Target, a bacterial clan AA aspartic protease: MITGTVNPDREATISLPLRGPDEREQEIEAVIDTGFNGFLTLPPAVIMALDLAFIGRGRAILANGSEDLFDIHEATVDWGDQTLSVEAEAADADPLVGTALLYGHDLRIHMVDGGVVTIARLTA

Starting design, a 90-residue minibinder: RPLPRRLRLRARAERDGDRITAWLYNAEDPDELVAIVRLEPSPRGPNSFRQEPNGVELVSPLAAGYRFTAAARLDGDEIVVFPFAQRRPR

This is the structural model for those sequences.
Amino acid sequence: MITGTVNPDREATISLPLRGPDEREQEIEAVIDTGFNGFLTLPPAVIMALDLAFIGRGRAILANGSEDLFDIHEATVDWGDQTLSVEAEAADADPLVGTALLYGHDLRIHMVDGGVVTIARLTA
Amino acid sequence: RPLPRRLRLRARAERDGDRITAWLYNAEDPDELVAIVRLEPSPRGPNSFRQEPNGVELVSPLAAGYRFTAAARLDGDEIVVFPFAQRRPR
């Protein structure tokens, strides 16, 4: 089970351990974003500091109909009791956790200042 | 007063051989040095630099509430610094 908290900006957050090559490690705070259908976004500083391998580019259609291009890197994350390799999208913003990581889990948010966030694997 | 989740940063950098030192300043207060980060060559290329293990020195009292990450790339004769600061979890 993964736990986190609601921050003063009313965002549900969790702490997420990341790993890169050469045993490099970093823990980040990520915002849970159920409107994001990918796995993870990371700022370029973190991607470069952990030497996360480039694996491709993605496209998103913005609200105004234009395309946004972004780099995709491979990130290894500690997700509960699992270590997962996921696609991380480069974005110079706060890290986001999307529904590709949340899928198969029960997400519970006590949406108050300092409220508890829990993410538990759904059992079959 | 709760600390902002992210700290906006400006950076100054100097190269000494195959190492880079980055001085990170609070973008909202140009005289406030908050952290110093030592960078080593990245194995991913000759122009890329990554944070040394334990390479962060916290300078100001404000810095104690944050975790700092930095990397750099050489762009010709310029050093381009990518700084990031995030409020520490409790």

The site centered on a target helix bearing Ala45, Val46 and Met48, with Pro43 and Pro95 nearby and an exposed strand running from Arg24 to Glu29. The binder covered this surface with Thr69, Ala71, Phe82 and Phe84 from its sheet. On one flank, binder Arg5 and Arg6 met acidic target residues around Asp94; on the other, binder Ser42, Arg44 and Arg50 gathered around target Asp51.

All structures and binding effects described here were computed, not measured.

## Variant 1: F82W

The F82W variant was predicted to bind more weakly than the template, here the starting design. Binder Phe82, on a strand, lay against target Ala45 and Met48. Tryptophan kept these contacts and reached target Pro44, but binder Thr69 stopped packing against target Gln26. The larger ring may have shifted the sheet from its seat.

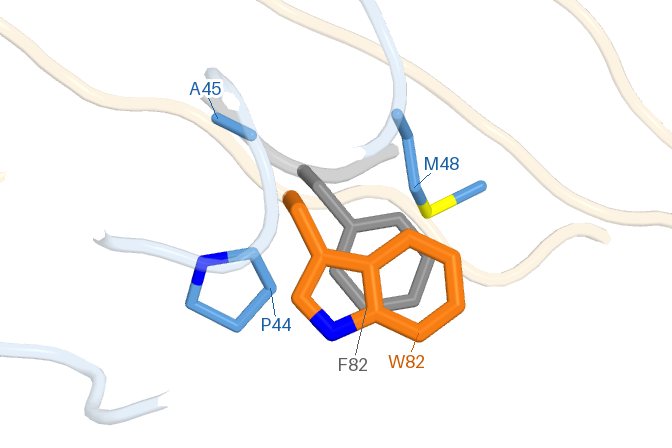
F82W beside target Pro44, Ala45 and Met48, with the old side chain gray, the new one orange and target residues blue. The close-ups each come from a single predicted structure, whose polar contacts are dashed; the text goes by what most predictions agree on, which may be fewer bonds.

## Variant 2: Q51E + F84L

The verdict on Q51E + F84L was much poorer predicted binding, with no reliable placement of the binder. Binder Gln51 had made a backbone hydrogen bond to target Arg24, and Phe84 had covered target Pro43, Val46 and Pro95. Leucine may have been too small for that nonpolar patch, although the added charge at position 51 could also have contributed.

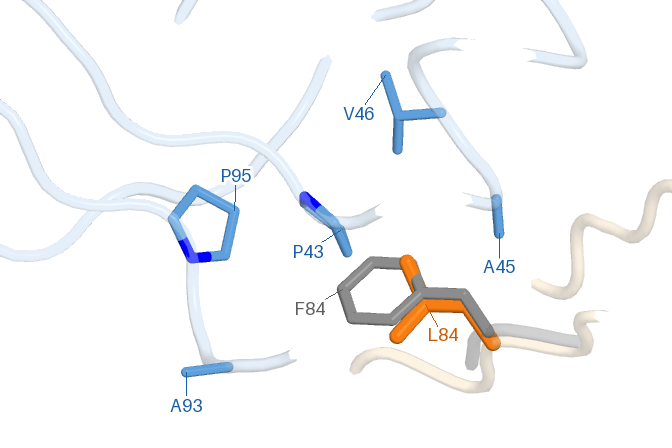
F84L with target Pro43, Ala45, Val46, Ala93 and Pro95.

## Variant 3: R50L

Under R50L, modelled binding was far worse. The binder's strand residue Arg50 had formed salt bridges with target Asp22 and Asp51, despite the like charge of target Arg24 nearby. Leucine only grazed the surface, and the links from binder Ser42 to target Asp51 and binder Arg6 to target Asp94 also disappeared. A short, uncharged side chain seemed ill suited to this acidic flank.

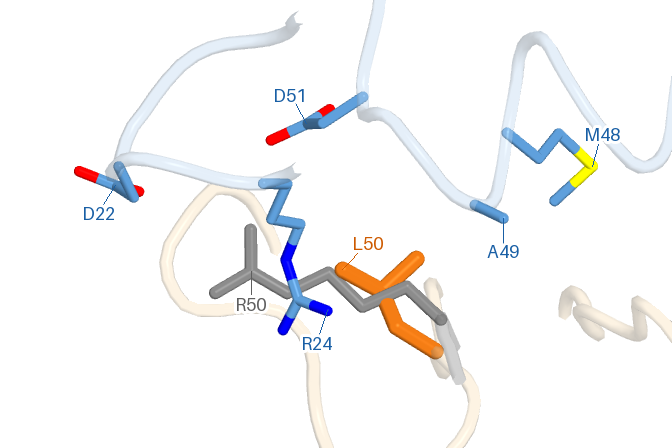
R50L with target Asp22, Arg24, Met48, Ala49 and Asp51.

## Variant 4: R44V + E52M

The R44V + E52M variant was expected to bind far more weakly than the template. Both positions lay in binder loops, where Arg44 had rested against target Asp51 and Glu52 had skimmed target Arg24. Each change removed a charge near an opposite one, but the bound arrangement became too uncertain to say which mattered.

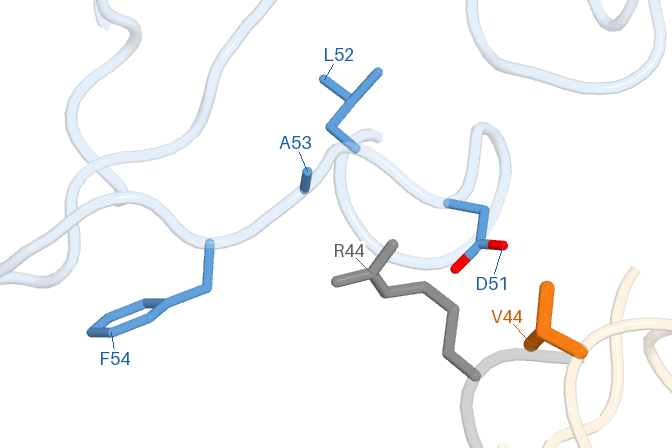
R44V with target Asp51, Leu52, Ala53 and Phe54.

## Variant 5: R5H

For R5H, the computed result was essentially unchanged binding. Arg5, in the binder's N-terminal loop, had formed salt bridges with target Glu11, Glu29 and Asp94. Histidine instead lay against target Asn7 and Glu29 and hydrogen-bonded to the latter, while binder Phe82 reached target Pro44. The salt bridges were apparently replaceable, as exposed ion pairs often are because water competes for them.

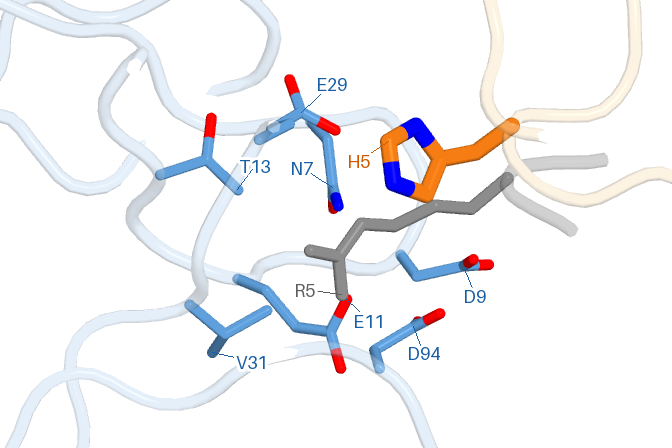
R5H with target Asn7, Asp9, Glu11, Thr13, Glu29, Val31 and Asp94.

## Variant 6: P83Q

With P83Q, predicted binding was better, and this variant became the template. Proline and glutamine alike made only glancing contact with target Ala45, so the contacts did not explain the gain. Proline lacks a backbone NH and fits poorly in strands; its removal may have steadied the binder strand carrying Phe82 and Phe84.

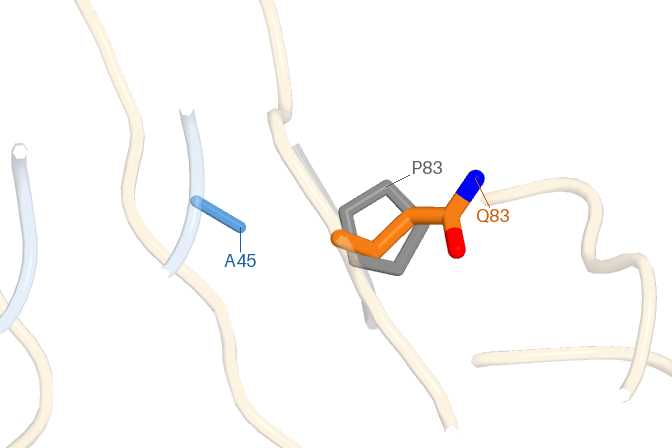
P83Q near target Ala45.

## Variant 7: G65D

The G65D variant was predicted to bind on par with the template and was not kept. Position 65 lay in a binder helix, and neither glycine nor aspartate made lasting contact with the target. The new charge was probably too remote to matter.

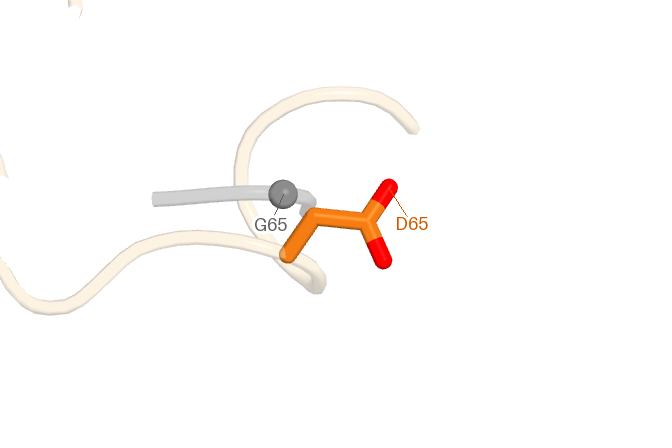
G65D, with no target residue close enough to be drawn.

## Variant 8: R5F

The outcome for R5F was little change in modelled binding. Phenylalanine traded the salt bridges of binder Arg5 for packing against target Thr13, Glu29 and Asp94. Binder Arg6 lost its hold on Asp94, while binder Arg44 gained a hydrogen bond to the backbone of target Asp51 and binder Pro89 met target Glu29. As with histidine, a ring seemed an adequate substitute for the charge.

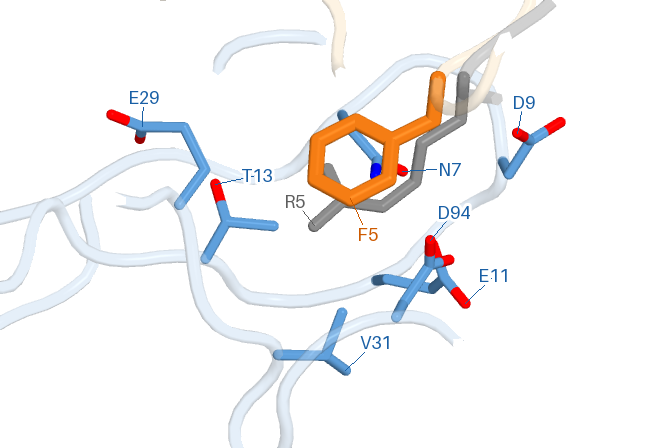
R5F with target Asn7, Asp9, Glu11, Thr13, Glu29, Val31 and Asp94.

## Variant 9: R44M + T69S

Under R44M + T69S, computed binding was worse. Methionine still rested against target Asp51 but offered it no positive charge. Serine kept the hydrogen bond to target Gln26 and the contacts with Ala45 and Val46, yet, lacking threonine's methyl group, no longer packed against Gln26. Binder Arg6 also lost its salt bridge to target Asp92. Either change could have been responsible.

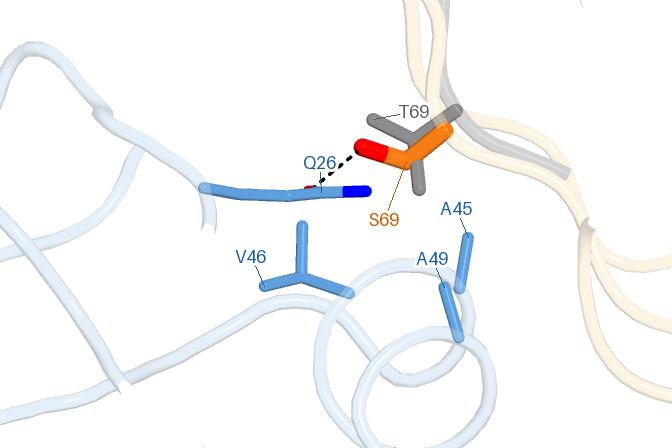
T69S with target Gln26, Ala45, Val46 and Ala49.

## Variant 10: A72M + F84M

The A72M + F84M variant was expected to bind much more weakly than the template. Binder position 72, on a strand, only brushed target Met48 before and after. Met84 retained target Pro43 and Val46 but lost Pro95, and binder Arg5 and Arg6 loosened from target Asp94 and Asp92, respectively. A flexible chain may have covered the patch less well than a flat ring, though A72M could have shared the blame.

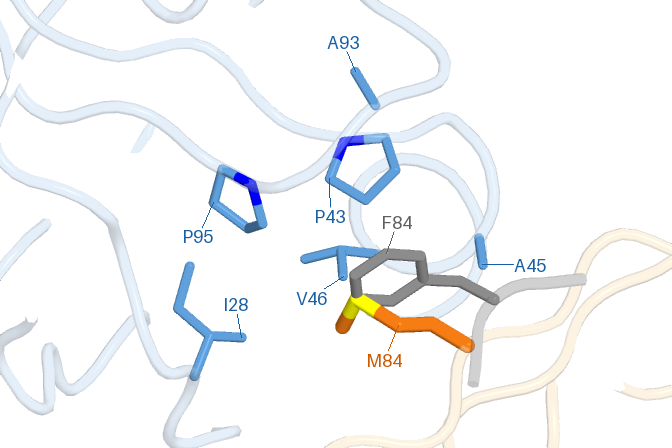
F84M with target Ile28, Pro43, Ala45, Val46, Ala93 and Pro95.

## Variant 11: L9V + G45D

The result of L9V + G45D was improved predicted binding, and both changes joined P83Q in the template. Neither binder position touched the target consistently before or after, but binder Arg44 gained a salt bridge to target Asp22. Aspartate at 45 may have organized the loop holding Arg44, or valine may have suited the first strand better. Their contributions could not be separated.

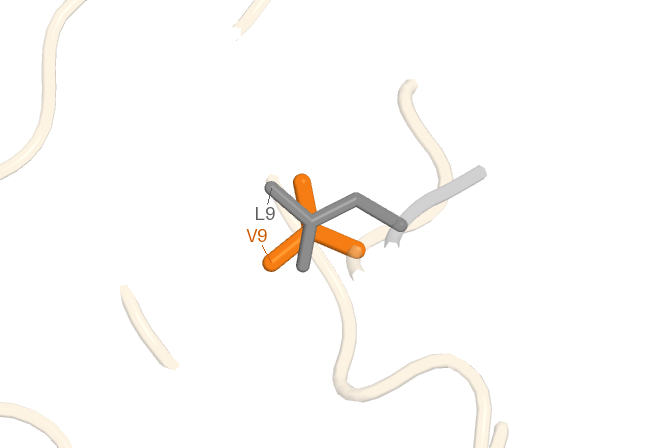
L9V, with no target residue near enough to be drawn.

## Variant 12: R5N + S42K

With R5N + S42K, modelled binding was far worse. Asn5 gave up the binder's salt bridge from that position to target Asp94 and made only faint contacts. In the loop on the other flank, Lys42 replaced serine's hydrogen bond to target Asp51 with a salt bridge, while binder Arg44 lost target Pro21, Asp22 and Asp51. Lysine may have displaced its positively charged neighbor, although asparagine, without the ring of histidine or phenylalanine, may also have been costly.

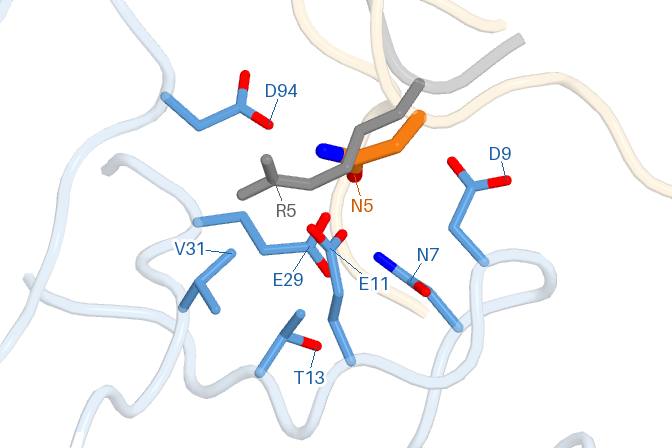
R5N with target Asn7, Asp9, Glu11, Thr13, Glu29, Val31 and Asp94.

## Variant 13: R50Y

The R50Y variant was predicted to bind more weakly than the template. Tyrosine preserved the packing of binder Arg50 against target Arg24, Ala49 and Asp51, but not its salt bridges to Asp22 and Asp51. The loss was milder than with leucine on the earlier template, suggesting that both reach and charge counted.

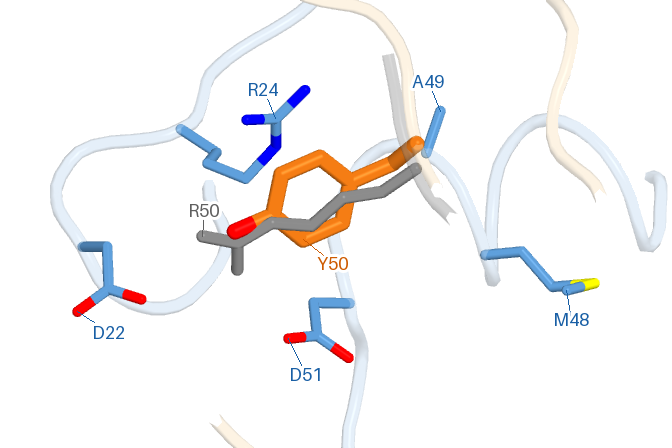
R50Y with target Asp22, Arg24, Met48, Ala49 and Asp51.

## Variant 14: R50V + F84L

For R50V + F84L, the prediction was much poorer binding. Binder Val50 touched only target Arg24, leaving the aspartates it had bridged as arginine, and binder Arg44 came close to the like charge of Arg24. Binder Leu84 merely skimmed target Pro43, Ala45 and Val46 and missed Pro95. Both shorter side chains withdrew from the surface, so either or both could have caused the decline.

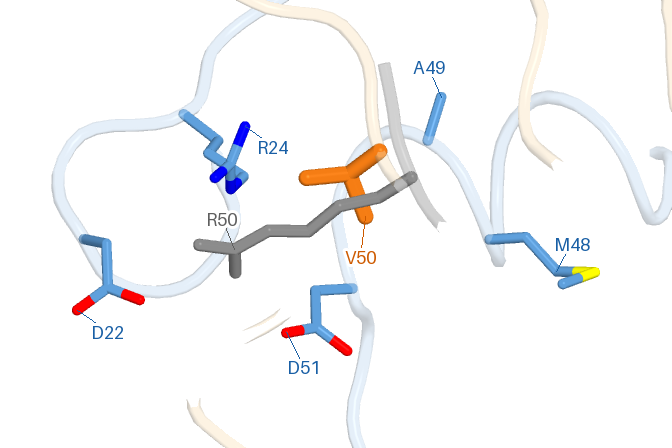
R50V with target Asp22, Arg24, Met48, Ala49 and Asp51.

## Variant 15: A71K

Under A71K, computed binding was far worse, and no dependable complex emerged. The binder's strand residue Ala71 had sat against target Met48. A long, charged lysine probably found neither room nor a partner against this nonpolar helix face.

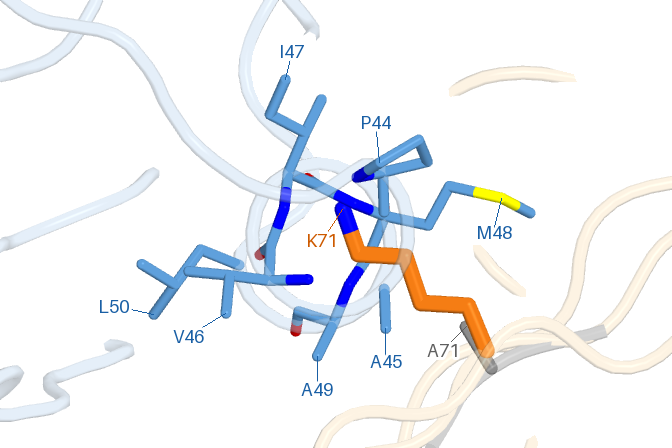
A71K laid onto the earlier design's pose, with target Pro44, Ala45, Val46, Ile47, Met48, Ala49 and Leu50.

## Variant 16: R87K

The R87K variant was expected to bind about as well as the template and was not kept. The binder's strand residue Arg87 had only fringed target Asn7, Pro8 and Glu29, and lysine made no persistent contact. Packing of binder Pro2 against target Pro8 and binder Arg5 against target Asp94 also lapsed, suggesting that this edge had some slack.

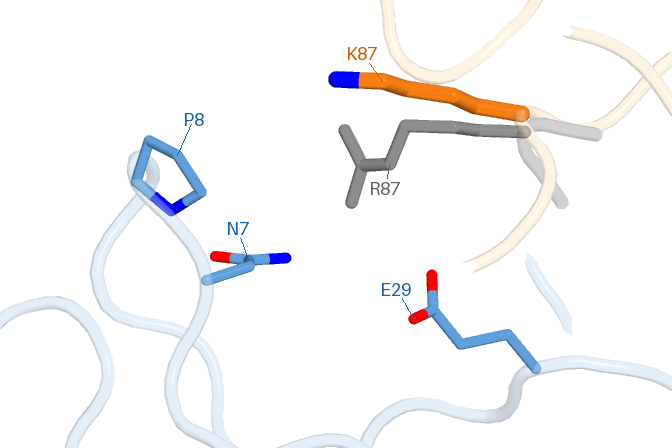
R87K with target Asn7, Pro8 and Glu29.

## The final design

The best design carried L9V + G45D + P83Q: RPLPRRLRVRARAERDGDRITAWLYNAEDPDELVAIVRLEPSPRDPNSFRQEPNGVELVSPLAAGYRFTAAARLDGDEIVVFQFAQRRPR

Its interface was modelled with confidence, and its predicted binding was far better than that of the starting design. None of the retained changes made firm contact with the target, so they probably acted through the binder's own structure.

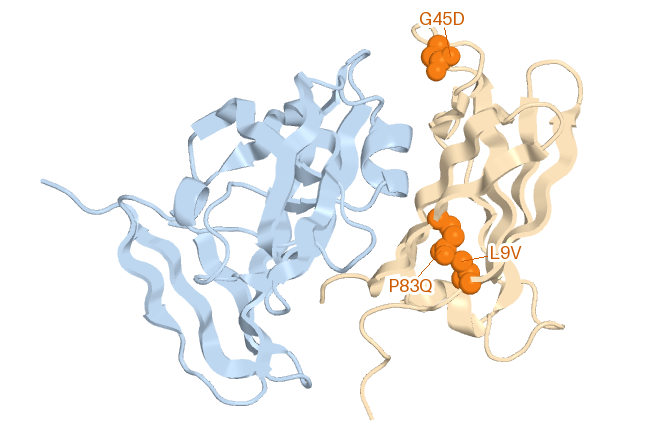
The final complex, with the target pale blue, the binder pale orange and the side chains that differ from the start as orange spheres.

The predictions favored a close nonpolar fit around the target helix: a small alanine at binder position 71, and phenylalanine rather than tryptophan at 82. Phenylalanine at 84, spanning target Pro43, Val46 and Pro95, and threonine at 69, hydrogen-bonded to target Gln26, also seemed worth keeping, although neither was changed alone. Along the target strand, binder Gln51, Arg67 and Gln86 supplied backbone hydrogen bonds.

Against target Asp22 and Asp51, the predictions favored a long, positive side chain at binder position 50, probably supported by Arg44 and a small, polar Ser42. Position 5 was more permissive, accepting arginine, histidine or phenylalanine. The features to avoid were an uncharged residue at 50, a long charged one at 71, proline within the strand at 83 and, less certainly, a smaller aliphatic side chain at 84 or lysine crowding position 42.